# Side-chain replacements in a minibinder against ribonuclease H

A methionine on a helix of ribonuclease H from Hyphomicrobiales offered a flexible, nonpolar landmark for a binder. Leucines lay beside it, and the site continued across neighbouring strands and proline-bearing loops. A 70-residue minibinder directed at this surface was varied through successive mutants, each made from and compared with the best design so far, termed the working design. All structures and binding effects described here were inferred by computation, not observed in experiments.

Target sequence: MEGHLQPTPSPSSKLLGEKPQADAFVVYADGSSLQNPGPAGWAVLVIPPHGGPQTFAGSEPWATNNQMELRAAIEALNVLPMDAAGVIRCDSEYVVKGVSDWRSGWERRGWRNSKGQPVANADLWRTLYRLSDDRPGVRFAWVRGHAGDPGNELADMLARAEASKAAARVAPVSLPHTLLCAGEAS

Starting binder sequence: SISSKDFSTLILAFLSYEKYGDKDAYIRTAEKVLENYSGKKAENFRKGVELFRKTGDTKKIFKALKAFLA

Folding the sequences together gives this model.
Amino acid sequence: MEGHLQPTPSPSSKLLGEKPQADAFVVYADGSSLQNPGPAGWAVLVIPPHGGPQTFAGSEPWATNNQMELRAAIEALNVLPMDAAGVIRCDSEYVVKGVSDWRSGWERRGWRNSKGQPVANADLWRTLYRLSDDRPGVRFAWVRGHAGDPGNELADMLARAEASKAAARVAPVSLPHTLLCAGEAS
Amino acid sequence: SISSKDFSTLILAFLSYEKYGDKDAYIRTAEKVLENYSGKKAENFRKGVELFRKTGDTKKIFKALKAFLA
Repeated sequence: MEGHLQPTPSPSSKLLGEKPQADAFVVYADGSSLQNPGPAGWAVLVIPPHGGPQTFAGSEPWATNNQMELRAAIEALNVLPMDAAGVIRCDSEYVVKGVSDWRSGWERRGWRNSKGQPVANADLWRTLYRLSDDRPGVRFAWVRGHAGDPGNELADMLARAEASKAAARVAPVSLPHTLLCAGEAS
Repeated sequence: SISSKDFSTLILAFLSYEKYGDKDAYIRTAEKVLENYSGKKAENFRKGVELFRKTGDTKKIFKALKAFLA
């Protein structure tokens, strides 16, 4: 998926245009699915304006790449206070386009596609939009994956490590519980 | 293999170093984590940390970190 794709800015609520300042959060979010779909992980790295960086991560026994990228974006919003100012960086065109381009059409058409079927991942999208609306100072920005941005690269590595742990937990016979991994904590 | 806690600790240490520039804090954290590991990956990372102590080369320590976490 290399290319000349350029991220688009967030929707109007995210067009505050705030440049990252000393009081701004910088967040990296990434999701990964080993077989797409399959065992999957997400990671969020938070660099707050004051205090030290934090990590958050988790896994699902089964998800697609797009579902985990959405989950990572949702989790990134969840860990930010409602009055936060900052940017969430991710390398998912799917997430960025959903935030910047697709929302208005989906809401206008009642969350149905041109075939009259529910939009894929509509519940995850609605969750992301609610959380984003609650945090008007936070915007999404696309970053090129694997292009030397240490935060993006480390988020990717952590998400993949979580996916690998999920794969080990669903190994045959010994670990049959596919949904309990997220509730057990590391 | 590296524990989830130590994985996150090393990531946080590097991000803190990149934001705040405290080389010695990074080195102390990396060396503390490494006390619990042996083998070629750990030895290579120790060498990377020692080179970082001498040179301050951020790109090289990041490459060493990625190799250890991989």

The starting binder laid helix 1 across the site. Its Phe7, Ile11, Leu12, Phe14 and Leu15 covered a largely nonpolar surface that included target Leu45, Pro53, Pro150, Leu154, Met157 and Leu158, while Ser4, Ser8, Lys19 and Tyr20 supplied hydrogen bonds. From helix 4, binder Phe62 rested on target Pro150, Glu153 and Leu154, and binder Lys66 formed a salt bridge with Glu153.

## I11W

I11W ranked far lower than the starting design. Binder Ile11, midway along helix 1, had packed against target Leu45 and Leu154, whereas the tryptophan mutant could not be placed reliably on the target. A rigid indole ring was probably too large for a space between strand and helix that suited a compact aliphatic group.

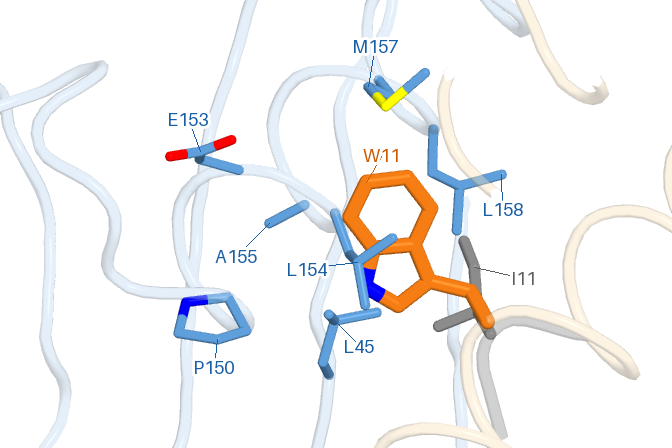
I11W overlaid on the earlier pose near target Leu45, Leu154 and Leu158, with the old side chain gray, the new one orange and target residues blue. These views use one predicted model apiece and draw its polar contacts as dashes; the text follows the consensus of the predictions, so the two can differ.

## S8L + A70I

The predicted effect of S8L + A70I was strongly negative. Binder Ser8 had hydrogen-bonded to target Thr55, and the terminal Ala70 had only grazed target Met157. No dependable binding arrangement emerged for the mutant. Leucine could not have kept the serine's side-chain hydrogen bond, but the damage could not be assigned to either replacement alone.

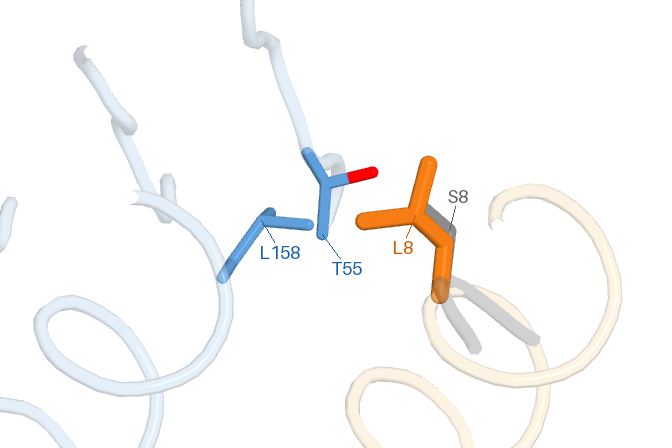
S8L overlaid on the earlier pose beside target Thr55 and Leu158.

## F7M

With F7M, the modelled interface improved greatly. The new methionine in helix 1 covered the same target residues as the phenylalanine had: Met157, Leu158 and Ala161. Elsewhere, binder Leu69 gained packing against target Met157, while binder Leu15 lost its contact with target Leu154.

Since the partners of position 7 were unchanged, the advantage presumably lay in fit. An unbranched, flexible side chain can follow a helical surface more closely than a flat ring. This mutant became the working design.

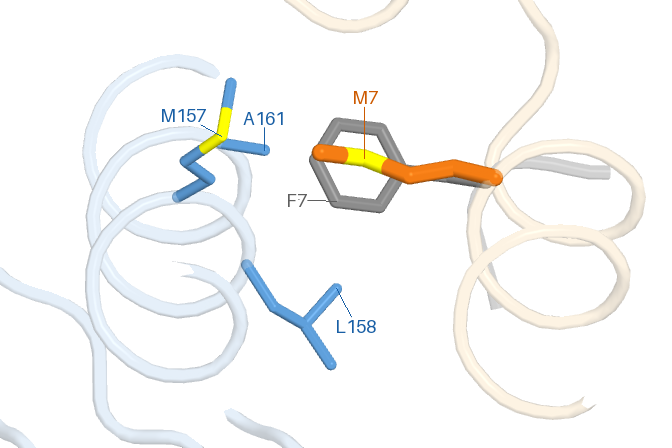
F7M against target Met157, Leu158 and Ala161.

## L65W

L65W ranked much worse than the working design. Binder Leu65, in helix 4, had made only marginal contact with target Leu154. Tryptophan reached target Pro150 instead, and the binder shifted. Helix 1 found new partners, but its Met7 left target Leu158 and Ala161, and its Ile11 left target Leu45. The added bulk appeared to gain a local contact by displacing the established packing.

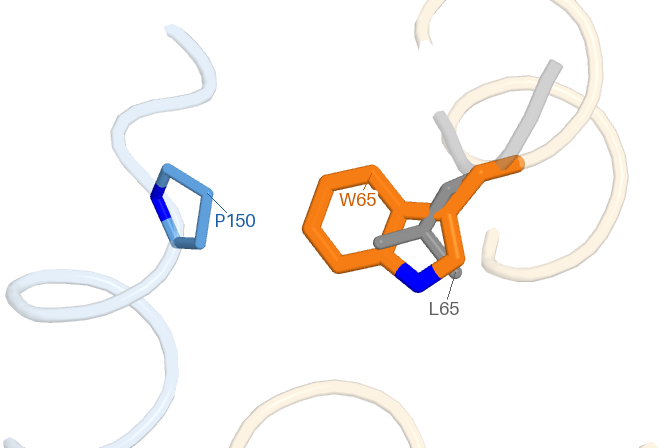
L65W beside target Pro150, with the old binder overlaid on the new pose.

## S4Y + L69A

S4Y + L69A was predicted to diminish binding sharply. At the start of helix 1, binder Ser4 had hydrogen-bonded to target Lys165; tyrosine instead bonded to target Glu162 and leaned on Leu158. In helix 4, shortening binder Leu69 to alanine all but removed its packing on target Met157. Binder Leu15 regained target Leu154, to no overall benefit. Either the altered polar contact or the thinner cover over the methionine could have been responsible.

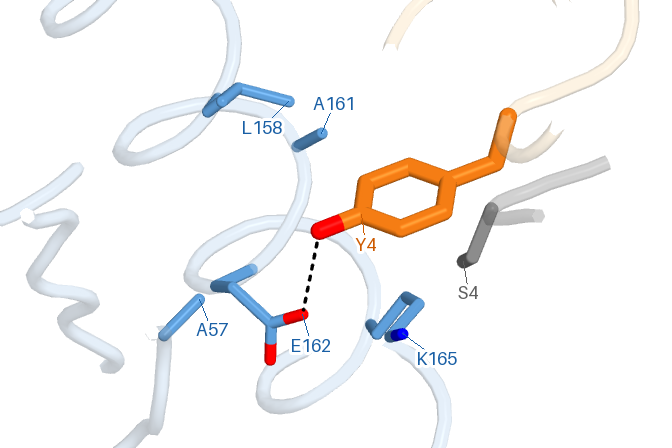
S4Y near target Leu158, Glu162 and Lys165.

## M7F + L15W

The modelled interface deteriorated severely with M7F + L15W. Binder Met7 had covered target Met157, Leu158 and Ala161, and binder Leu15 had sat against target Leu45 and Pro53. The mutant's position on the target was too uncertain to define new contacts. Restoring phenylalanine undid an earlier gain, but the starting design had docked with that residue, so crowding by Trp15 probably contributed.

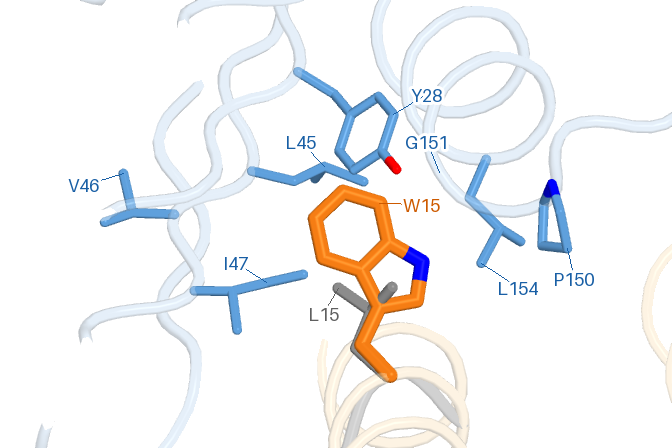
L15W overlaid on the earlier pose among target Leu45, Ile47, Pro150 and Leu154.

## K19I

K19I left the ranking essentially unchanged. Binder Lys19, near the end of helix 1, had hydrogen-bonded to the backbone of target Pro48, whereas isoleucine packed against target Ile47 and Pro53. The pose shifted, binder Ser16 met target Pro53, and binder Leu15 and Glu18 engaged Leu16 and Leu15, respectively, in the target's N-terminal segment. The new contacts may have roughly offset the lost bond, and the working design kept its lysine.

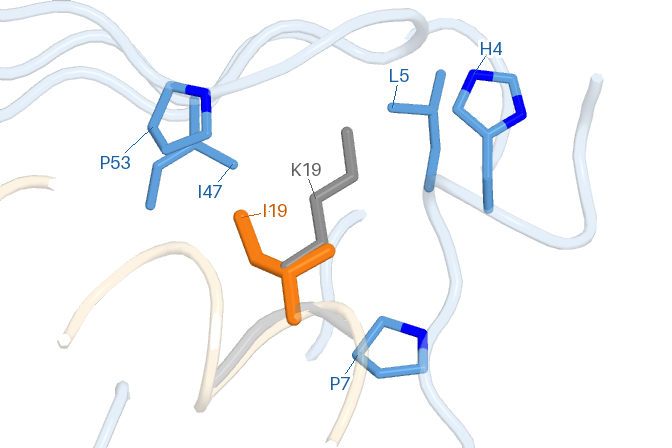
K19I near target Ile47 and Pro53, with the old binder overlaid on the new pose.

## T9I + K19R

The T9I + K19R mutant ranked far lower. Binder position 9 made no persistent target contact as either threonine or isoleucine. Arg19 retained a positive charge but packed on target Ile47 in place of the lysine's bond to the Pro48 backbone. Binder Leu15 and Glu18 also gained contacts, with target Leu154 and Pro150. These changes did not explain so large a decline, particularly as K19I had given up the same bond without penalty.

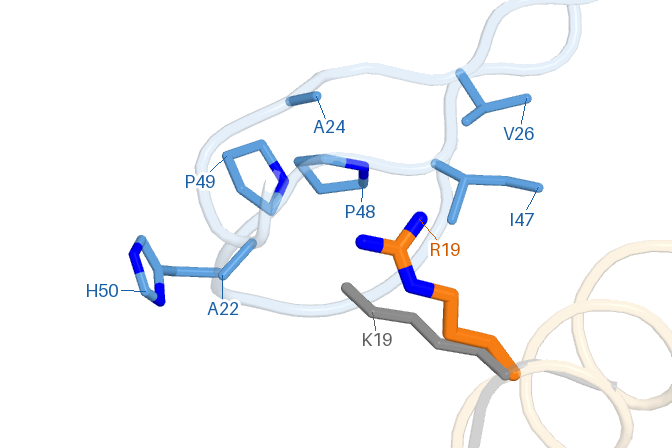
K19R beside target Ile47, Pro48, Pro49 and His50.

## K19P

For K19P, the predicted effect was negative. Proline lost the bond to the target Pro48 backbone and merely brushed the target's own Lys19. Binder Ser16 gained contact with target Pro53, but binder Tyr20 lost its hydrogen bond to the backbone of target Gly51. Because proline restricts the backbone and lacks an amide hydrogen, it may have distorted the end of helix 1 and misplaced the adjacent tyrosine.

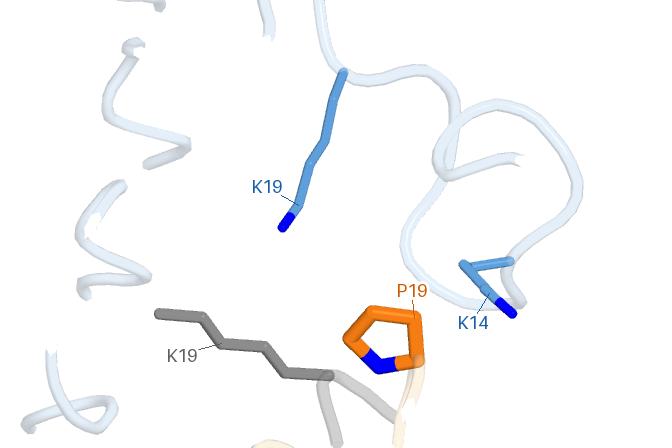
K19P near target Lys14 and Lys19, with the old binder overlaid on the new pose.

## F62W + A70F

F62W + A70F caused a large deterioration in the modelled interface. Binder Phe62 had packed on target Pro150, Glu153 and Leu154. Tryptophan kept Pro150 and Glu153 but exchanged Leu154 for packing and a backbone hydrogen bond at target Gly148. Binder Phe70 lacked even the alanine's faint contact with target Met157.

As with L65W, the pose moved, pulling binder Met7 from target Leu158 and Ala161 and binder Ile11 from target Leu45. The resemblance suggested that bulk on this face of helix 4 dislodged helix 1, although F62W was not examined alone.

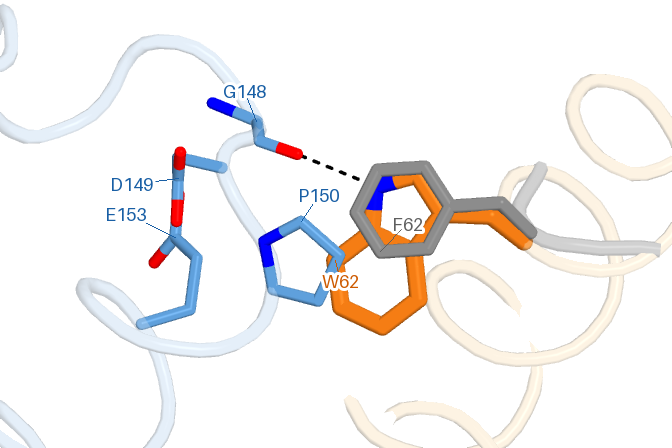
F62W near target Gly148, Pro150 and Glu153, with the old binder overlaid on the new pose.

## S8N + L51E

S8N + L51E ranked higher and became the working design. Binder Ser8 had by this stage been only weakly engaged with target Thr55, and asparagine lightly touched both Thr55 and Leu158. Binder position 51, in helix 3, stayed clear of the target before and after. A small amide might have suited the polar threonine, or glutamate might have benefited the binder's own surface, but the contacts settled neither possibility.

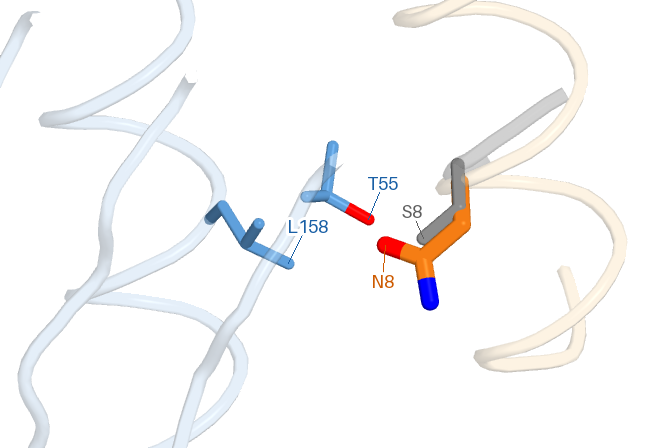
S8N beside target Thr55 and Leu158.

## L12V

L12V was predicted to boost binding. Binder Leu12 had stretched across target Pro53, Gln54 and Thr55, whereas valine touched only Pro53. In return, binder Ile11 gained packing on target Thr55, and binder Ser16 on Pro53. The shorter side chain seemed to let helix 1 settle closer to the strand, so that its neighbours contributed more. The replacement was carried forward alongside F7M, S8N and L51E.

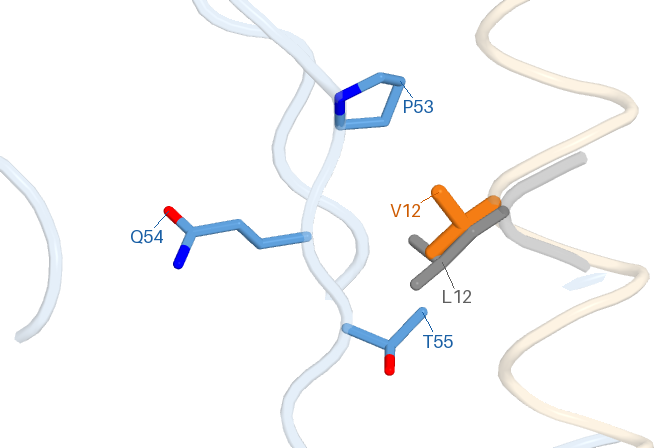
L12V facing target Pro53, Gln54 and Thr55.

## V12F + K19R

V12F + K19R ranked far worse. Phenylalanine kept the valine's contact with target Pro53 and added Gly52. Binder Lys19 had only skimmed target Ile47, Pro48 and Pro49 in this background, and arginine found no steady partner. Binder Ile11 lost target Thr55 and Leu158, while binder Met7 lost target Met157. A ring propping the helix away from the strand would agree with the L12V result, although a contribution from arginine could not be excluded.

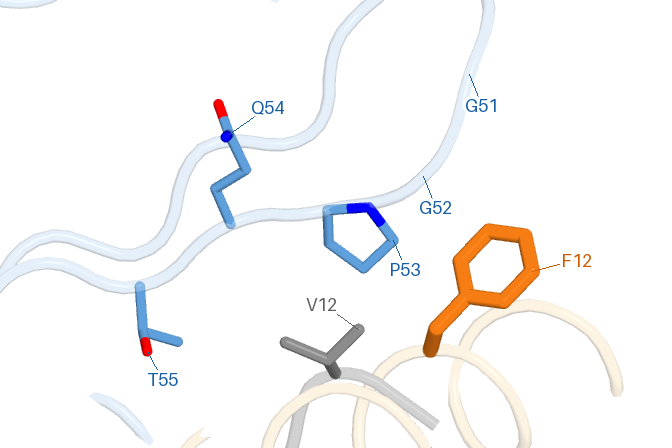
V12F against target Gly52, Pro53 and Thr55.

## L15F

L15F had a markedly negative predicted effect. Phenylalanine retained the target partners of binder Leu15, now Leu45, Pro53 and Leu154, and extended to Ile47, Pro150 and Gly151. Binder Leu65 also reached target Leu154. However, the contacts gained with L12V, from binder Ile11 to Thr55 and binder Ser16 to Pro53, both disappeared. The ring probably acted as a wedge, touching more of the target while worsening the fit of the helix, as Trp15 may also have done.

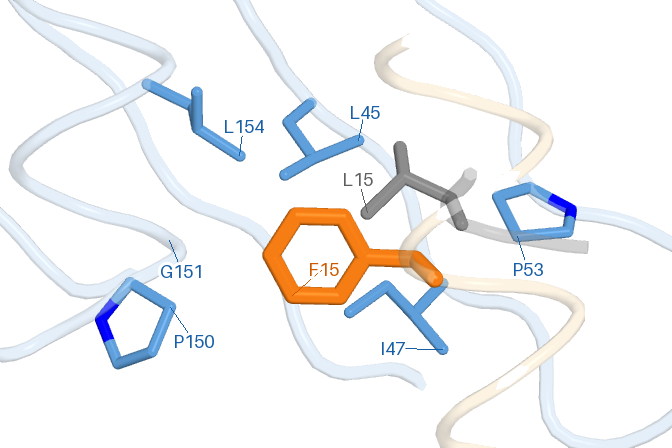
L15F among target Leu45, Ile47, Pro53, Pro150, Gly151 and Leu154.

## N8Q + A70F

The N8Q + A70F mutant ranked lower. Binder Asn8 hydrogen-bonded to target Thr55 in the working design, and glutamine kept that bond while adding packing on Thr55 and Leu158. Binder Phe70 covered target Met157 and Arg160, where alanine had scarcely reached the methionine, and binder Val12 gained target Gln54. Yet binder Met7 lost Met157, and binder Ser4 lost its bond to target Lys165. The larger side chains may have displaced the start of helix 1, though their effects could not be separated.

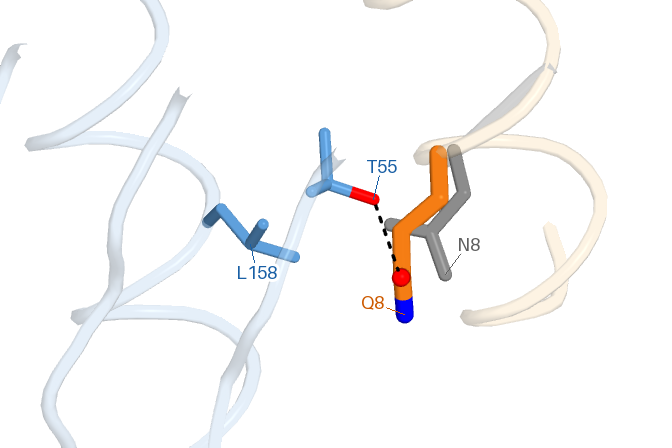
N8Q beside target Thr55 and Leu158.

## The resulting design

The best design overall carried F7M + S8N + L12V + L51E. It ranked far better than the starting binder, and its interface was predicted with confidence.

Final binder sequence: SISSKDMNTLIVAFLSYEKYGDKDAYIRTAEKVLENYSGKKAENFRKGVEEFRKTGDTKKIFKALKAFLA

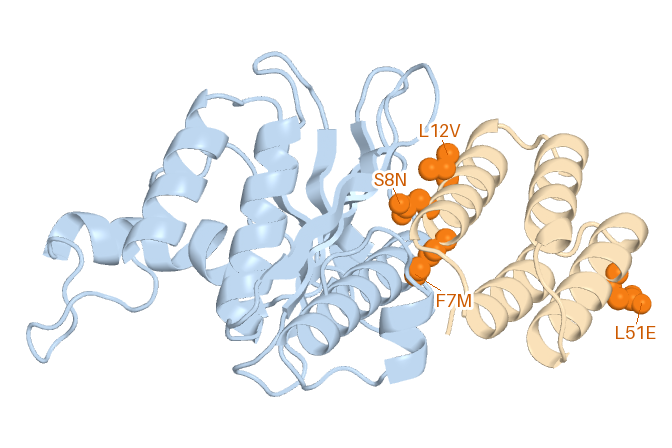
The final complex, with the target pale blue, the binder pale orange and side chains differing from the start shown as orange spheres.

## What the target asked of a binder

The predictions favored a closely seated helix 1 bearing nonpolar side chains of moderate size. Binder position 7 did better with flexible methionine over target Met157, Leu158 and Ala161. Position 11 suited isoleucine against target Leu45, Thr55, Leu154 and Leu158, position 12 a short valine on target Pro53, and position 15 leucine among target Leu45, Pro53 and Leu154. Binder Phe14 and Phe62 covered target Pro150, while Leu69 added packing on target Met157.

Polar contacts framed this core in the best model: binder Ser4 with target Lys165, Asn8 with target Thr55, Tyr20 with the target Gly51 backbone, and Lys66 with target Glu153. Their individual contributions were not isolated. Binder position 19 accepted lysine or isoleucine, but proline was disfavored, as were both mutants containing arginine there.

Above all, the predictions argued against added bulk. Aromatic replacements at binder positions 11, 15 and 65 were strongly disfavored on their own, and enlargements at positions 4, 12, 62 and 70 appeared only in lower-ranking double mutants. The models favored side chains that preserved their neighbours' packing over those that simply reached more of the target.